The target was a metal-binding protein from Rhodobacterales, or possibly one domain of it.

Target sequence: MRDETVPATELLICTKCRRGQEVGDDAVRPGAALHRELSETGLPEGIRLTEVECLSNCSQGCTIALRGPGRWTFVFGNLHETNHLDTIRDGAARYRDTPDGLVPWRERPEHFRKNCIARIPPMEAQNV

The site centered on helical residues W105, R106, R113 and K114 and a strand formed by I117, A118 and R119, with Q60, N78, R108, N115 and C116 in nearby loops. The starting design was a helical minibinder of 65 residues.

Starting sequence: QSRFERLYRLALEYLRRNGINNPGTAAYIARMILDGDEPEILEEFDEDDDPEIRRIAAEMRRILQ

A model of the two together, with the target as the first chain:
């Protein structure tokens, strides 16, 4: 029996991202490298890693999104496949630990504060 | 001209001083400030070590009045 009290959290990664770089046919794209590194080295508990083909931010990539049921979805850019791994882990854990995806601004990693490009409300019930 | 556009241009300047050229983030910051959804953004700008960031914050607050 498992009691999962932490809400489900999904980390989306654009695997086609080139970070605005020319990438040869045989070279691993930065977005794919980011996905591979997070898969191999791990994410905090309760965070699922999901590939997506494109988040429409390739020139300002790498790009990720954090989402979950009933939570605001946040999109972040300018991520580097090796330099920001800890930032992603820390930011994703903080997101996971909120009930609604709204991490207080001061509690966000600096990169997430300066490179957030979208905040999307949850699909659920109206705010009326 | 519009309050959003004026805030957006200041957010671009903030980001450029931090080495970031991302119009999407500038628009995000401007929208949050205009709508009052993330008041801590301006509070952090007010406390920045860079006096030019503090000037930007003061101008943003002037636009909101």
């Amino acid at each position: 029996m498992r009691d999962e009290t932490v809400p489900a959290t999904e980390l989306l990664i654009c695997t086609k991202c080139r970070r605005g770089q020319e990438v040869g046919d045989d070279a691993v794209r930065p977005g794919a490298a980011l996905h591979r590194e997070l898969s191999e080295t791990g994410l905090p508990e309760g965070i699922r890693l999901t590939e997506v083909e494109c988040l429409s931010n390739c020139s300002q990539g790498c790009t990720i999104a954090l989402r979950g049921p009933g939570r605001w979805t946040f999109v972040f850019g300018n991520l580097h496949e090796t330099n920001h791994l800890d930032t992603i882990r820390d930011g994703a854990a903080r997101y996971r630990d909120t009930p609604d995806g709204l991490v207080p601004w001061r509690e966000r990693p600096e990169h997430f504060r300066k490179n957030c490009i979208a905040r999307i409300p949850p699909m659920e019930a109206q705010n009326v | 001209q519009s309050r959003f556009e004026r805030l957006y241009r200041l957010a671009l300047e903030y980001l450029r001083r931090n080495g970031i050229n991302n119009p999407g983030t500038a628009a995000y910051i401007a929208r949050m400030i205009l709508d009052g959804d993330e008041p801590e953004i301006l509070e952090e700008f007010d406390e920045d070590d860079d006096p030019e960031i503090r000037r930007i914050a003061a101008e943003m607050r002037r636009i909101l009045q």

All structures and binding effects described here were predicted, and none was measured. Each mutant was built from and compared with the reference, the best design so far. Mutations always refer to the binder.

The first mutant was Y28K+D37R. Y28, in helix 2, lay along target residues C116 through R119, and loop residue D37 formed a salt bridge with R119. The pair was computed to be strongly unfavorable, and the binder could not be placed reliably. Two new positive charges beside an arginine probably repelled it, besides costing a ring and a salt bridge.

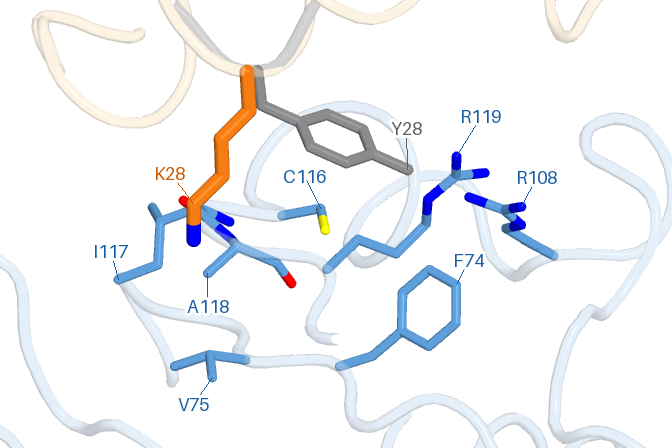
Y28K laid onto the reference pose near target C116 through R119, with the old side chain gray, the new one orange and target residues blue. Dashes in these pictures mark polar contacts in a single prediction; the description keeps to bonds found in a majority of the models.

In N18D+E43D, helix 1 residue N18 had hydrogen-bonded to target K114, and E43 in helix 3 had paired with R106. Predicted binding was essentially unchanged. D18 made a salt bridge with K114 but sat near the target's like-charged E110, while the shorter D43 lost hold of R106. Binder E40 and E44 also gave up some contact with W105. Gains and losses may have canceled, and the starting design remained the reference.

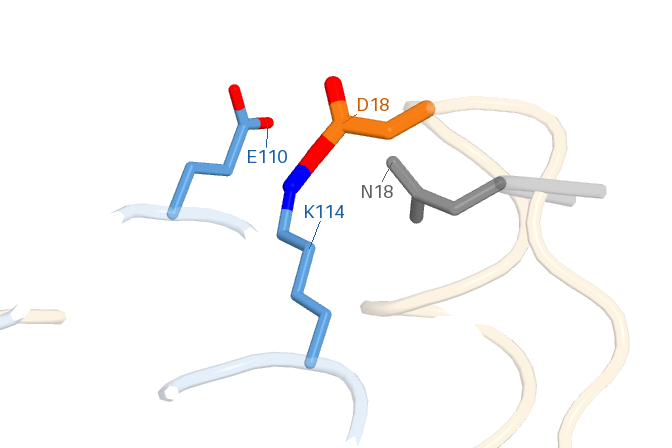
N18D with target E110 and K114.

N18V+E44K altered the same asparagine along with E44, which bridged to target R113 and both touched and hydrogen-bonded to W105. This mutant was expected to be a much weaker binder, with no dependable bound arrangement. Valine lacks a side-chain hydrogen-bonding group for K114, and lysine would face R113 with the same charge; either could have contributed.

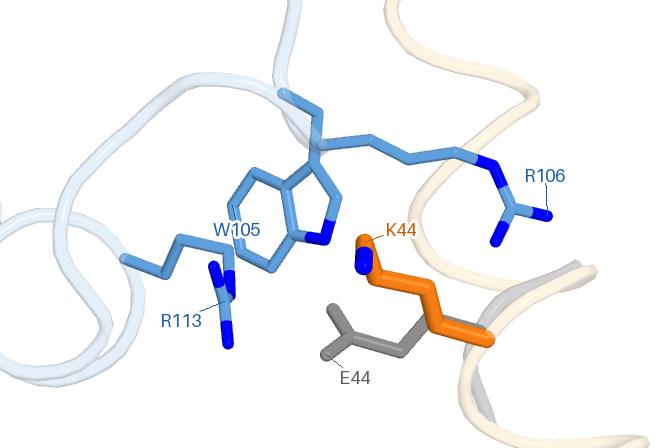
E44K superposed on the reference pose, with target W105, R106 and R113.

Next came E38K+I41T. Loop residue E38 had paired with target R108 and R119, and I41 in helix 3 had rested against W105. The calculation heavily disfavored the mutant and left its position uncertain. A lysine between arginines and a smaller, more polar neighbor for the tryptophan were both plausible liabilities.

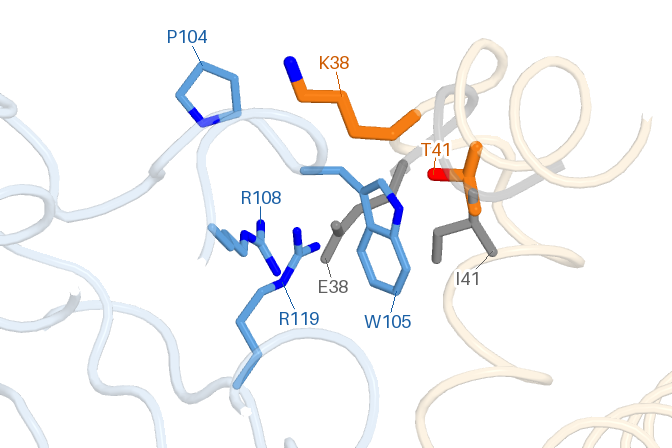
E38K and I41T overlaid on the reference pose, with target W105, R108 and R119.

Y14F+E47S changed a helix 1 tyrosine that only grazed target K114 and a helix 3 glutamate that bridged to R106. It was computed to be unfavorable, and no trustworthy complex emerged. Losing the charge pair was one likely cost, though the missing tyrosine hydroxyl could not be ruled out.

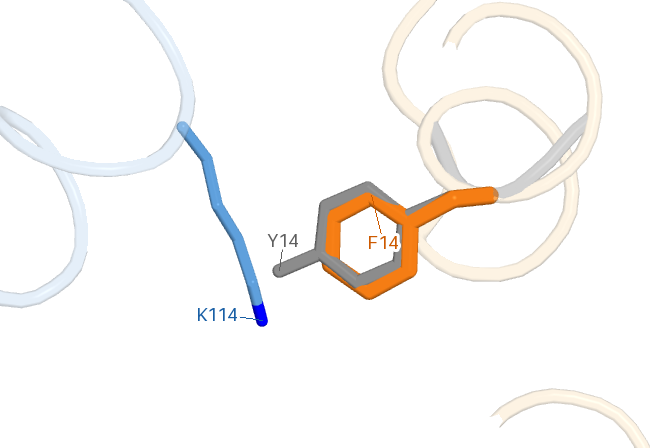
Y14F placed on the reference pose beside target K114.

Y28K+E44V replaced the ring on the target strand and the glutamate serving W105 and R113. A weaker binder was expected, and its docking was unresolved. Valine could supply neither of the polar interactions of E44, and lysine again brought positive charge toward R119.

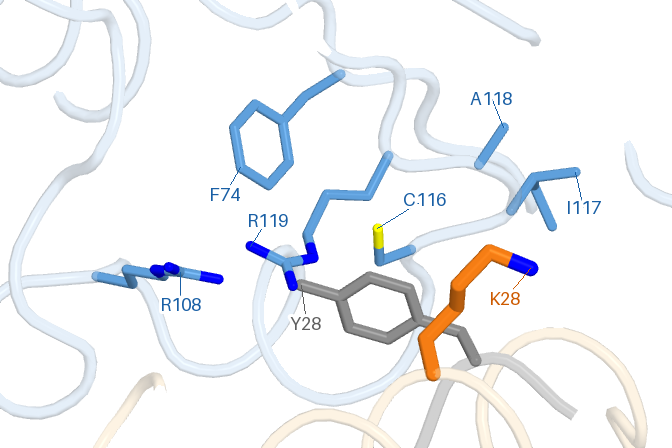
Y28K with target R108 and C116 through R119.

In T25R+F45W, helix 2 residue T25 had nestled against target K114, N115 and C116, hydrogen-bonding to the C116 backbone, while F45 in helix 3 had no lasting target contact. The pair was strongly disfavored by the calculation, which found no convincing placement. Arginine may have been too long and too positive for this close approach, or tryptophan may have disturbed the binder's own packing.

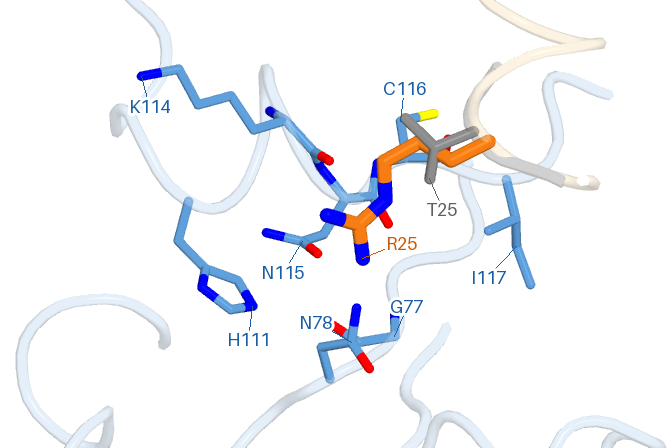
T25R laid onto the reference pose near target N78, K114, N115 and C116.

Y28T+E38S put small hydroxyl-bearing residues in place of the strand-facing ring and the partner of target R108 and R119. The result was computed to be unfavorable, with the binding mode unsettled. No positive charge had been added, which suggested that losing ring surface, negative charge or both was costly in itself.

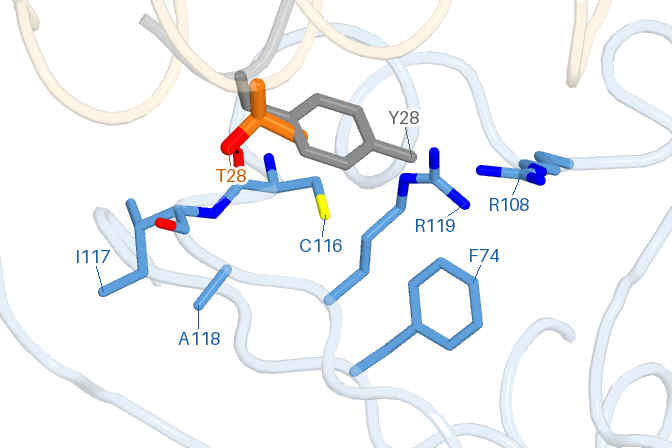
Y28T with target R108 and C116 through R119.

L15F+M32F enlarged two hydrophobic residues, L15 in helix 1 against target K114 and M32 in helix 2 against R119. This mutant was expected to bind more weakly and had no well-defined pose. Rigid rings may have fitted less well than aliphatic chains against these long basic side chains.

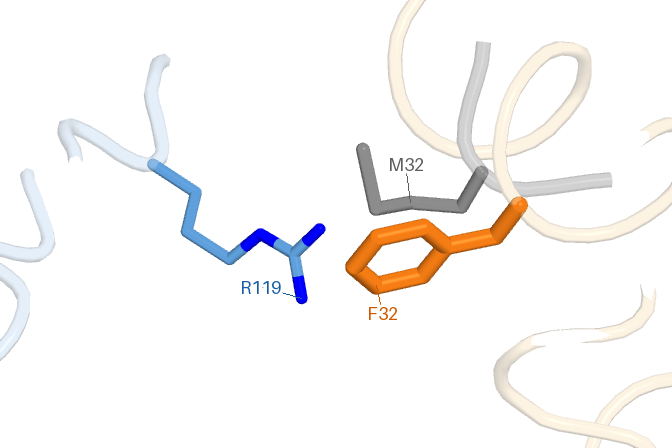
M32F beside target R119.

Y14R+E38K placed positive charges at the tyrosine skirting target K114 and at the glutamate paired with R108 and R119. The calculation disfavored it by a wide margin and gave no reliable geometry. As with the earlier E38K mutant, repulsion from the basic site was the likely explanation.

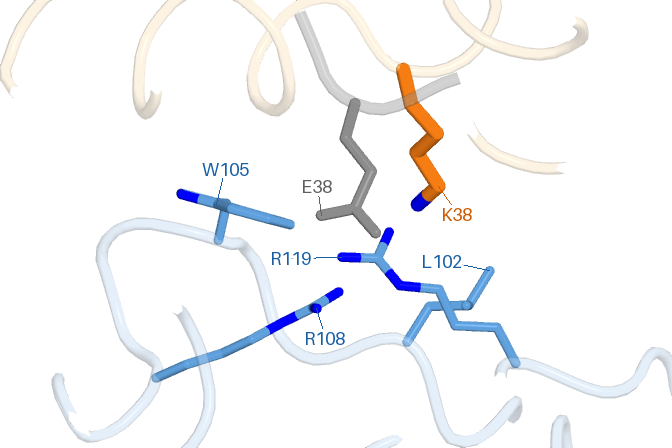
E38K with target W105, R108 and R119.

I20A+Y28F trimmed a loop isoleucine that leaned on target K114 and took the hydroxyl off the tyrosine along the strand. It was computed to be unfavorable, and the interface could not be modeled with confidence. Alanine would cover less of K114, whereas phenylalanine kept the ring, so I20A was the likelier cause, though it was not tested alone.

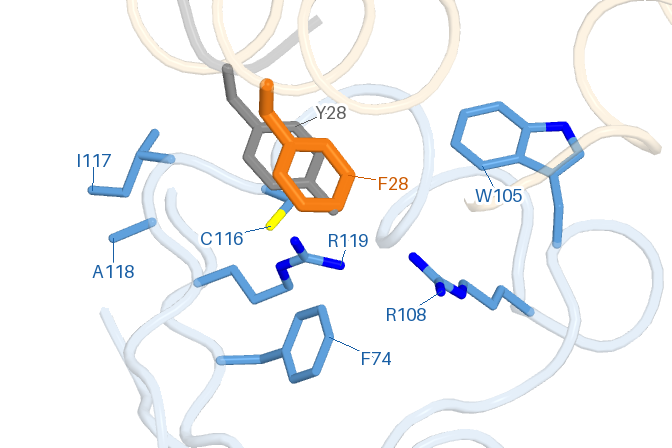
Y28F with target W105, R108 and C116 through R119.

N22S+T25A shortened loop residue N22, which brushed target Q60, N78 and I117, and the threonine set against K114 through C116. This mutant was expected to be a much stronger binder and became the reference. S22 kept the same faint contacts, while A25 rested only on N115, without the hydrogen bond to C116. The contacts did not explain the gain. Smaller side chains may have let the binder seat more comfortably, and alanine generally suits a helix better than threonine.

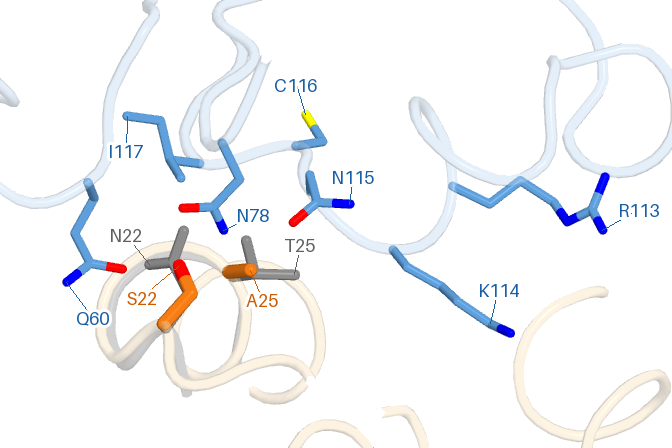
T25A and N22S with target Q60, N78 and K114 through I117.

On that background, N21D+E43A changed a loop asparagine at the fringe of target Q60 and a glutamate that now only skimmed R106. The calculation favored the pair, and it was carried forward. Both new residues remained marginal contacts, and binder E40 lost its hydrogen bond to the W105 backbone, so the interface offered no clear reason. Alanine might have steadied helix 3, with aspartate preserving the overall negative charge.

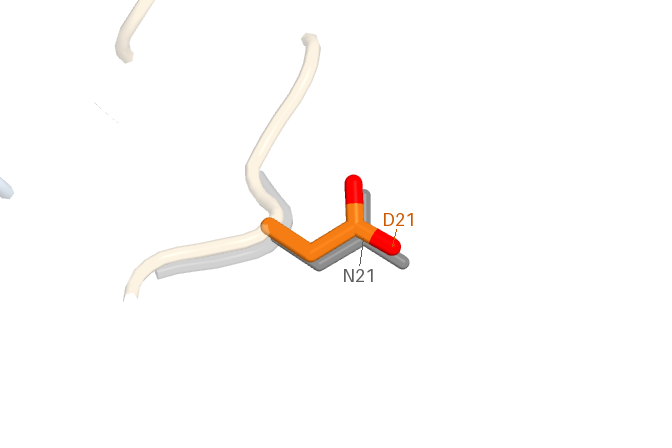
N21D, with no target residue near enough to be drawn.

S22N+A43E restored two starting residues, at positions then in slight contact with target Q60, N78 and I117 and with R106, respectively. The double reversion was computed to be strongly unfavorable. Yet N22 pressed against Q60 and E43 regained its salt bridge to R106. Binder E40 lost its own bridge to R106, instead lying against it and hydrogen-bonding to the W105 and R106 backbone. Perhaps E43 displaced a better charge pair, or N22 crowded the loop; added contacts alone did not make a better design.

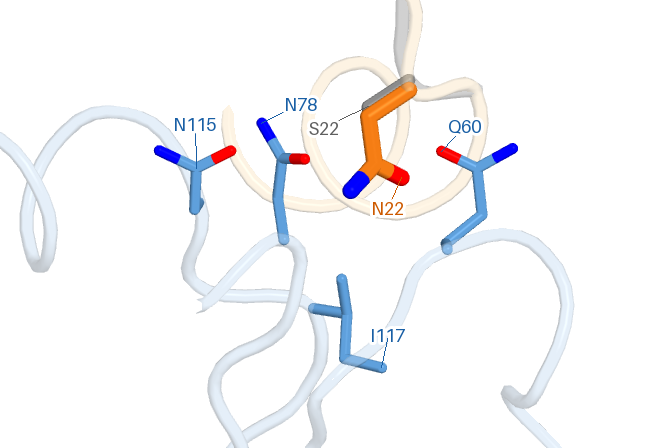
S22N with target Q60, N78, N115 and I117.

I41V+E47V shortened the isoleucine on target W105 and removed a glutamate paired with R106. A much weaker binder was expected. V41 still reached W105, but V47 made no lasting contact, and the bridge from binder E40 to R106 disappeared too. Leaving R106 without either acidic partner probably hurt, and two valines may also have weakened helix 3.

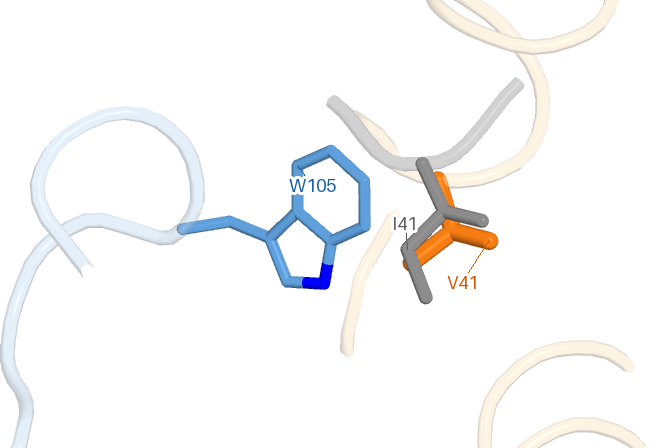
I41V against target W105.

Y28F+F45Y removed the hydroxyl from the ring along target C116 through R119 and added one to a ring that had no persistent target contact. The exchange was computed to be favorable and became the reference. F28 kept the same strand contacts, and Y45 stayed clear of the target. The ring thus seemed sufficient at position 28, consistent with I20A having burdened the earlier Y28F mutant, although the backgrounds differed. Contacts did not reveal which mutation brought the gain.

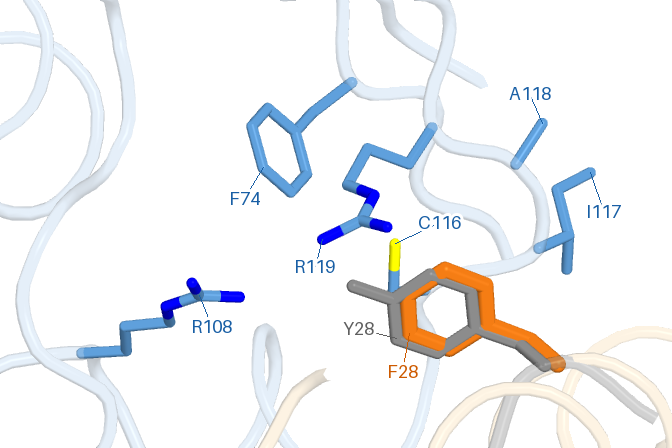
Y28F with target R108 and C116 through R119.

That mutant, N21D+N22S+T25A+Y28F+E43A+F45Y relative to the start, was the best overall. It was expected to be a much stronger binder than the starting design, and its interface was modeled with confidence.

Final sequence: QSRFERLYRLALEYLRRNGIDSPGAAAFIARMILDGDEPEILAEYDEDDDPEIRRIAAEMRRILQ

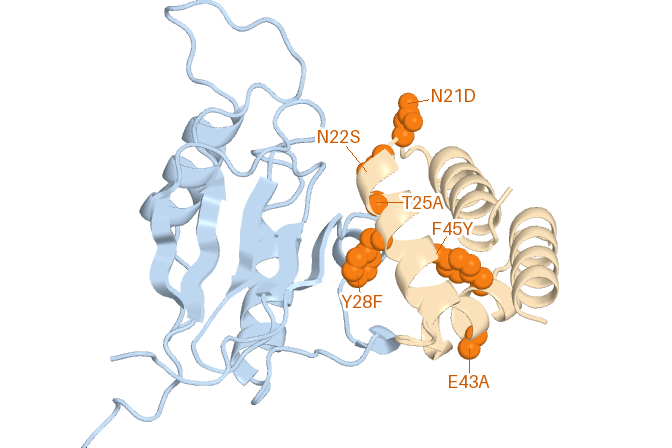
The final complex, with the target pale blue, the binder pale orange and side chains differing from the start as orange spheres.

Taken together, the predictions favored an acidic binder surface that also covered the site's nonpolar parts. In the final model, binder D37 paired with target R119, E38 with R108, E40 and E47 with R106, and E44 with R113 while hydrogen-bonding to W105. An aromatic ring at binder position 28 lay along the strand, M32 met R119, and I41 rested on W105. Binder Y14, L15 and I20 surrounded target K114, with a polar partner at position 18. Small residues at 22 and 25 were favored together, as were aspartate at 21 and alanine at 43.

The predictions argued against adding lysine or arginine opposite this basic site, removing the acids at binder positions 37, 38, 44 or 47, losing the ring at 28, enlarging 15 and 32, or shrinking 20 and 41. Because mutations were always made in pairs, these preferences were firmer as a pattern than at any single position.